# Tuning an antibody Fv against a Halorhabdus winged helix protein

The target is a winged helix-turn-helix domain-containing protein from Halorhabdus, and the sequence used here may be just one domain of it.

Target sequence: MTDEEVLEDVASLLEDDCARGILAATSTRPMTAKELQEQCSVSGPTIYRRIEDLTELDLIEASTRPDTDGGHHEQMYVATLSEVSVRLQDGSYEVTVDRREPIADRFTRLVEEM

Starting Fv: VH: EVQLQESGPSLVKPSQTLSLTCSVTGDSESFREVSWIRKFPGNKLEYMGYIRKVGRIHYHPSLKSRISITRDTSKNQYYLQLNSVTTEDTATYYCARGILEYWGQGTSVTVSS VL: DIVLTQSPATLSVTPGDSVSLSCRASQSVEMLLHWYQQKSHESPRLLIKYAIARESGIPSRFSGSGSGTDFTLSINSVETEDFGMYFCQQSLQVPFTFGGGTKLEIK

Backbone model:
Amino acid sequence: MTDEEVLEDVASLLEDDCARGILAATSTRPMTAKELQEQCSVSGPTIYRRIEDLTELDLIEASTRPDTDGGHHEQMYVATLSEVSVRLQDGSYEVTVDRREPIADRFTRLVEEM
Amino acid sequence: EVQLQESGPSLVKPSQTLSLTCSVTGDSESFREVSWIRKFPGNKLEYMGYIRKVGRIHYHPSLKSRISITRDTSKNQYYLQLNSVTTEDTATYYCARGILEYWGQGTSVTVSS
Amino acid sequence: DIVLTQSPATLSVTPGDSVSLSCRASQSVEMLLHWYQQKSHESPRLLIKYAIARESGIPSRFSGSGSGTDFTLSINSVETEDFGMYFCQQSLQVPFTFGGGTKLEIK
């Protein structure tokens, strides 16, 4: 994947208010699609499409939260995006996407320990 | 419009490796996951695995030991290898893009001696 | 693995009838349930994504409903071009899985 493809993909997604809202919210704590839908005030299909778009770029991750009341398992989403750096140099772009791994590991442990 | 086309052998002998190519044209979309799906005799569909645009790969656990999905982004081609095939791998193989919004025509593969 | 059970296995109808096809998941798939049509000698075609969202170019006689574990594909006034196989598929949890299908056939 070229730096220009990365720039185009990430920039087009970050232009969307809902996608930015999902990233911001899930960077602070794990959240369900229902919680994100309410926060972004969008339809179910819209929130799931944005979650899918973010997942395809590895900007969020999903994991299943065991339901302590029996029978109901919910996907939780956690942002993996840490930083996007764009540098213009001699007629071309250099793009770096930094992702954090510890949140995903920490989230999984929290779900399993609860 | 996105178009996908599968190509490869229609007949493979048991214990050999099945190798298929998916060629994608007309695709300018971001977020372009490519998936491999197969349809067995009897209309049973199986999701084999996928590769994301960022290169992350997932395989069906039952196939993980013998499947490989790769790509050549310069040719916009995606490859499926399935090692050590048996007659149970006889199926029509499809490649698809997105949440399976675009499907190839499918290629029929028979595993037989 | 999430098992999707489709019923009935076969549905015989006359053109003009309205029908409902069922898909039941072994555990909640939220809204990540998609419907496909496959006619003889054709590739599957996406009809409905995210349980309720009709794909572009799909006739309005097709509609989807449900969430969680119980989903329905409805076809109002079946046309002769609608006969074929219908599959549901979940994309909540890997491995992604398909239902066993419902065959819609002319009576």

The target site includes helical residues D9, G44, P45, Y48, R49, E52, D53, T55, E56 and L57, loop residues M1 and D58, and Q75 on a strand. Antibody residues are labelled heavy or light and numbered sequentially along each chain. All structures and effects below are predictions from a structural model, plausible but untested by experiment.

## The light chain around target Y48, and the heavy loops beside it

Step 1 makes light L32I/Y50M, and the modelled interaction gets much weaker. In the starting design, light L32 in CDR-L1 rests against target Y48. Light Y50 in CDR-L2 lies across target P45, Y48 and R49 and hydrogen bonds to E52. Methionine has neither the ring nor the hydroxyl, and isoleucine branches closer to the backbone than leucine. The variant cannot be placed reliably, and either mutation could be responsible.

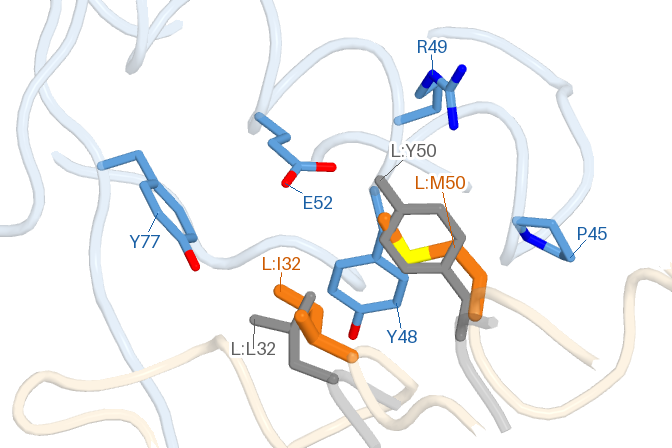
Light L32I/Y50M near target P45, Y48, R49 and E52, with old side chains in gray, new ones in orange and target residues in blue. The close-ups each come from a single predicted structure, whose polar contacts are dashed; the text follows the consensus of the predictions, so the two can differ.

Step 2, heavy K53Y with light L92P, also weakens the modelled interaction sharply. Heavy K53 in CDR-H2 touches target M1 and forms a salt bridge with D9, while light L92 in CDR-L3 contacts target Q75 and hydrogen bonds to it through the backbone. Tyrosine removes the charge, and proline constrains the backbone. Both are plausible costs, but no dependable pose emerges and their shares are unknown.

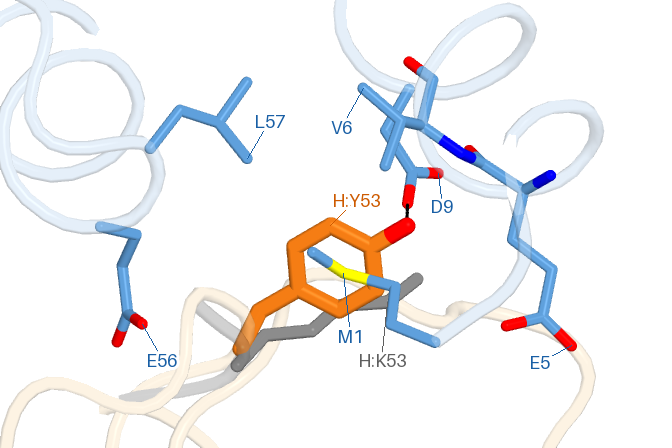
Heavy K53Y with target M1, D9, E56 and L57.

With heavy E33L and light Y50F in step 3, the modelled interaction becomes far weaker. Leucine removes a negative charge in CDR-H1 that sits close to target E56, which looks helpful on paper. Phenylalanine keeps the light Y50 ring but drops the hydroxyl that bonds to target E52. The model finds no convincing arrangement. The hydroxyl may matter, though the leucine could also be at fault.

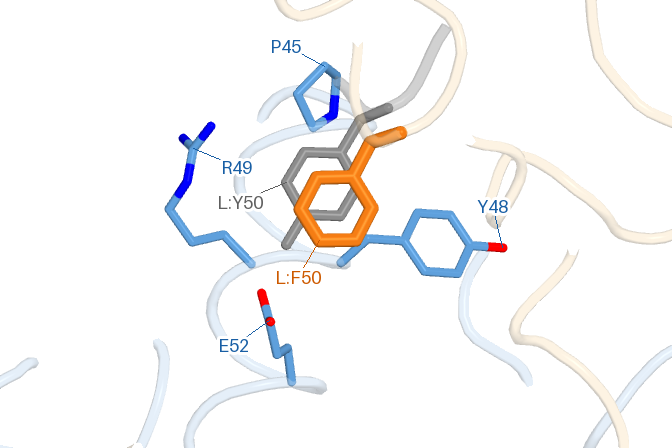
Light Y50F with target P45, Y48, R49 and E52.

Step 4 pairs heavy E33T with light L92V and leaves the modelled interaction about the same. Threonine trades the like-charge pairing with target E56 for hydrogen bonds to it, including one through the backbone. Valine keeps the leucine's contacts with target Q75. Elsewhere, heavy E101 loses its salt bridge to target R49, so gains and losses may cancel. The starting sequence remains the best design so far.

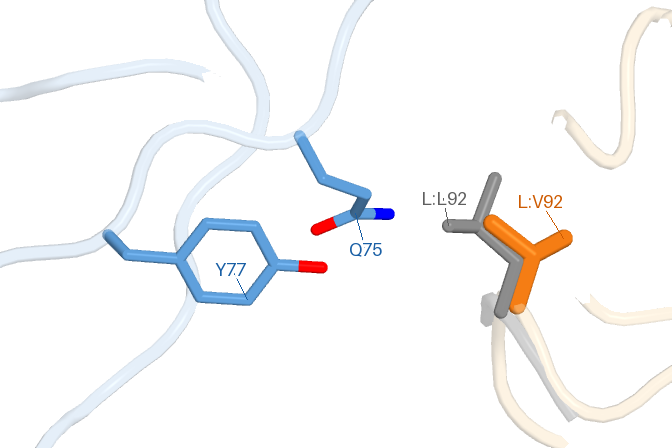
Light L92V with target Q75 and Y77.

In step 5, heavy F31N and light Y50Q make the modelled interaction much weaker. Heavy F31 in CDR-H1 lies against target D9, D53 and L57, so this step swaps an aromatic ring for a smaller polar amide on each chain. Lost packing is a reasonable guess, but there is no trustworthy pose to check it against.

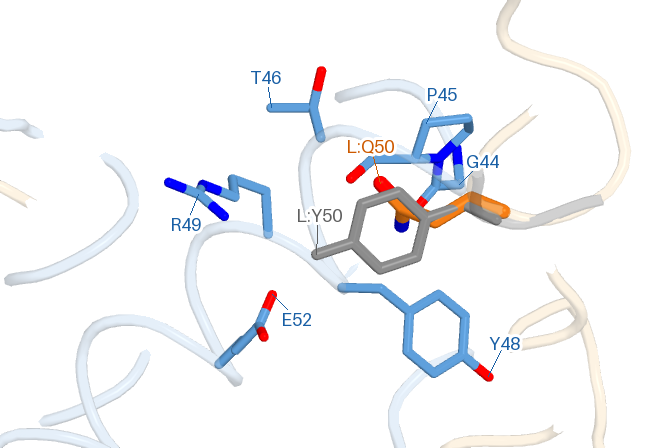
Light Y50Q laid onto the earlier design's pose, with target P45, Y48, R49 and E52.

Step 6 tries light Y50E alone, and the modelled interaction weakens greatly. Glutamate might seem a partner for target R49, but it removes the ring that covers P45 and Y48 and brings a negative charge near E52. The binding mode becomes uncertain. This mutation isolates the position, and together with the earlier variants it suggests that tyrosine's combination of ring and hydroxyl is hard to replace.

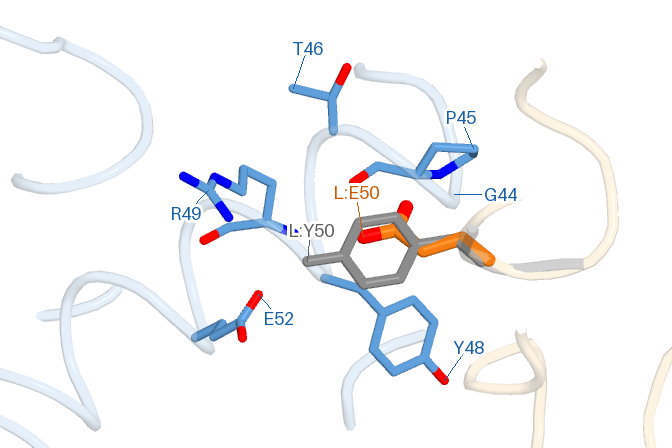
Light Y50E superimposed on the earlier design's pose, with target P45, Y48, R49 and E52.

Light L32Y, in step 7, gives a far weaker modelled interaction. The original leucine packs against target Y48, and a bulkier, more polar tyrosine may not fit there, although the model offers no firm placement to confirm this. Step 1 also changes this leucine, so its particular shape may count.

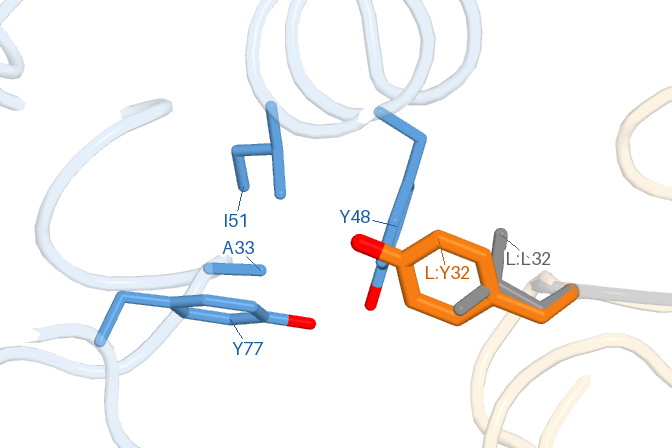
Light L32Y laid onto the earlier design's pose, with target A33, Y48, I51 and Y77.

## Contacts around target Q75 and L57

Step 8 makes light L92I, and the modelled interaction is essentially unchanged. Like leucine and valine, isoleucine touches target Q75 and keeps the backbone hydrogen bond, which helps explain why these side chains seem interchangeable. The salt bridge from heavy E101 to target R49 disappears again, with no evident net cost.

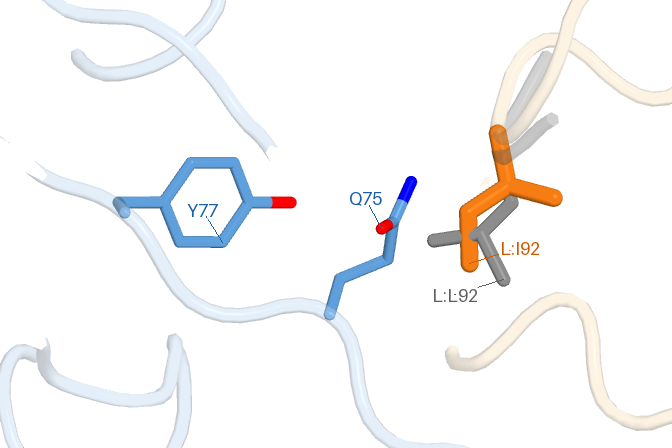
Light L92I with target Q75 and Y77.

For heavy F31L in step 9, the modelled interaction holds steady. Leucine still reaches target D9 and L57 but gives up the phenylalanine's contact with D53. A hydrophobic side chain against target L57 appears to be enough, even without a ring. Neither this mutation nor the previous one is kept.

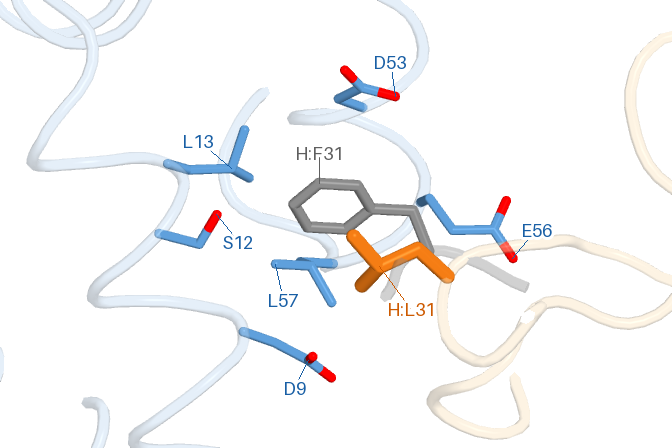
Heavy F31L with target D9, D53, E56 and L57.

Step 10 introduces heavy V54P, and the modelled interaction gets much weaker. The valine sits in CDR-H2 against target M1 and L57, among heavy R52, K53 and R56, which form salt bridges to target D58 or D9. Proline could reshape the loop and disturb those neighbours too. That remains an inference, because the variant does not settle into a credible complex.

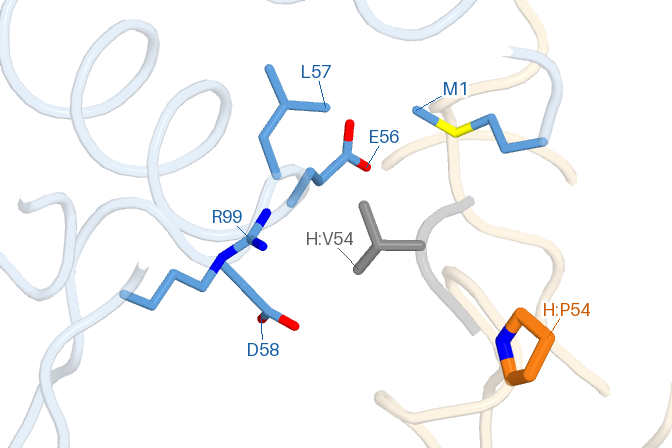
Heavy V54P overlaid on the earlier design's pose, with target M1, E56, L57 and D58.

With light E30S in step 11, the modelled interaction is far weaker. This CDR-L1 glutamate hydrogen bonds to target Y48 and to the backbone of Q75. Serine can form hydrogen bonds too, but it is uncharged and probably too short to span these partners. No reliable pose is found.

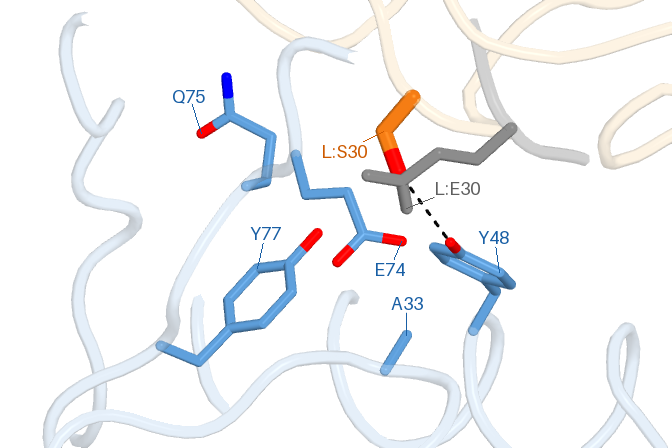
Light E30S with target Y48, E74, Q75 and Y77.

Step 12 tests light E30N, and again the modelled interaction weakens heavily. Asparagine reaches further than serine, yet it is still neutral and shorter than glutamate, and the placement stays uncertain. The position seems to need glutamate's reach, its carboxylate or both. The starting sequence is still the best design so far.

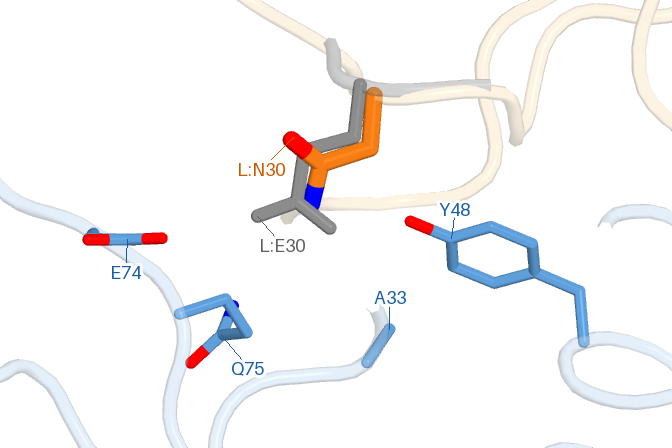
Light E30N with target A33, Y48, E74 and Q75.

## CDR-H1 and the target's acidic helices

Step 13 combines heavy S30R with light L92F, and the modelled interaction gets stronger. Serine offers a hydrogen bond to target D9, whereas the long, positive arginine forms a salt bridge with D9 and hydrogen bonds to S12. Phenylalanine keeps the same kinds of contact with target Q75 as leucine. The arginine shows the more obvious change, but neither mutation is tested alone, so the credit belongs to the pair. Both carry forward in the best design so far.

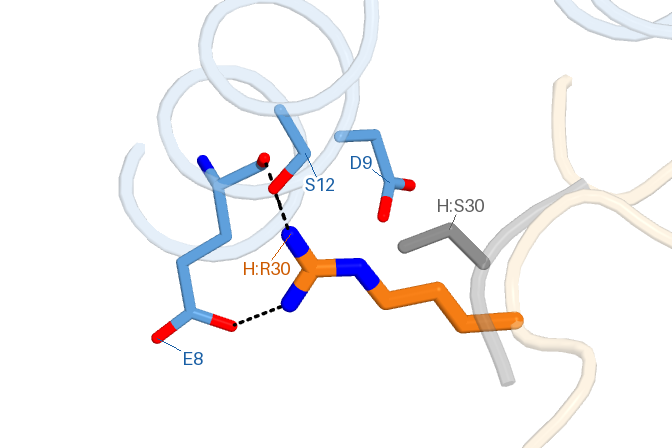
Heavy S30R with target E8, D9 and S12.

Adding heavy E33R in step 14 strengthens the modelled interaction further. The glutamate faces a like charge on target E56. Arginine instead forms salt bridges with E52 and E56, lies along E56 and makes a backbone hydrogen bond to it. Heavy F31 also regains contact with target D53, while heavy I99 eases away from E52. The neutral replacements in steps 3 and 4, each paired with another mutation, bring no gain, so supplying the opposite charge probably matters more than just removing the repulsion. This mutation is kept.

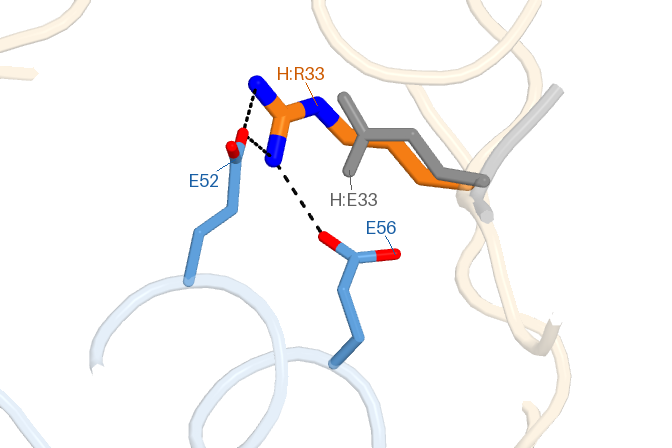
Heavy E33R with target E52 and E56.

Step 15 makes heavy F31M/I99N, and the modelled interaction stays level with the best design so far. Like leucine earlier, methionine keeps contact with target D9 and L57 but not D53. In CDR-H3, asparagine hydrogen bonds to target E52, which the isoleucine only grazes. Meanwhile heavy R32 loses a salt bridge with target D53, possibly offsetting that gain. The pair is not kept.

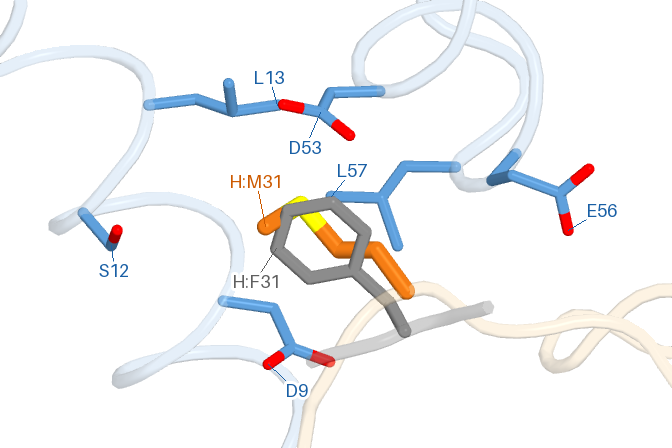
Heavy F31M with target D9, D53, E56 and L57.

## The whole interface

The best design overall comes from step 14 and carries heavy S30R/E33R and light L92F. Its modelled interaction is much stronger than the starting design's, though the predicted interface is only moderately confident.

Final Fv: VH: EVQLQESGPSLVKPSQTLSLTCSVTGDSERFRRVSWIRKFPGNKLEYMGYIRKVGRIHYHPSLKSRISITRDTSKNQYYLQLNSVTTEDTATYYCARGILEYWGQGTSVTVSS VL: DIVLTQSPATLSVTPGDSVSLSCRASQSVEMLLHWYQQKSHESPRLLIKYAIARESGIPSRFSGSGSGTDFTLSINSVETEDFGMYFCQQSFQVPFTFGGGTKLEIK

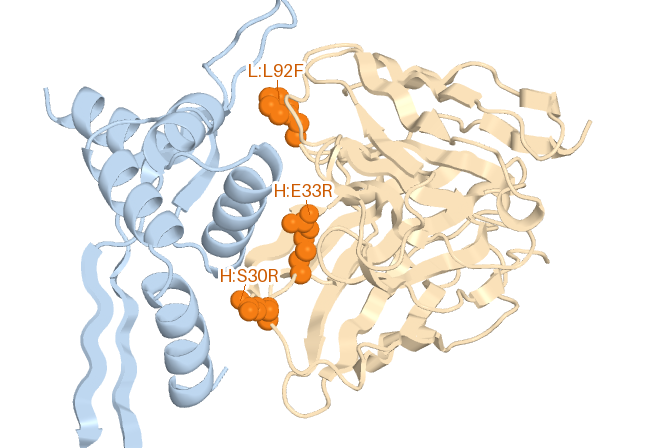
The final complex, with the target in pale blue, the binder in pale orange and the side chains that differ from the start as orange spheres.

Against the target's acidic surface, the predictions favor long, positive side chains. Heavy R33 pairs with target E52 and E56, heavy R32 with D53, heavy K53 with D9, and heavy R52 and R56 with D58. Heavy R30 is less certain, since it arrives with light F92 and its step 13 contacts are not evident in the final model. Beside target L57, the predictions favor keeping heavy V54 and a hydrophobic residue at heavy 31, where phenylalanine, leucine and methionine all appear to serve.

Around target P45 and Y48, they favor the original light chain residues: Y50 for its ring and hydroxyl, L32 for its fit and E30 for its hydrogen bond to Y48. Light 92 accepts several hydrophobic side chains, each keeping the backbone bond to target Q75. The changes to avoid, by these predictions, are replacing light Y50, enlarging light L32, swapping light E30 for a short neutral residue and putting proline at heavy 54.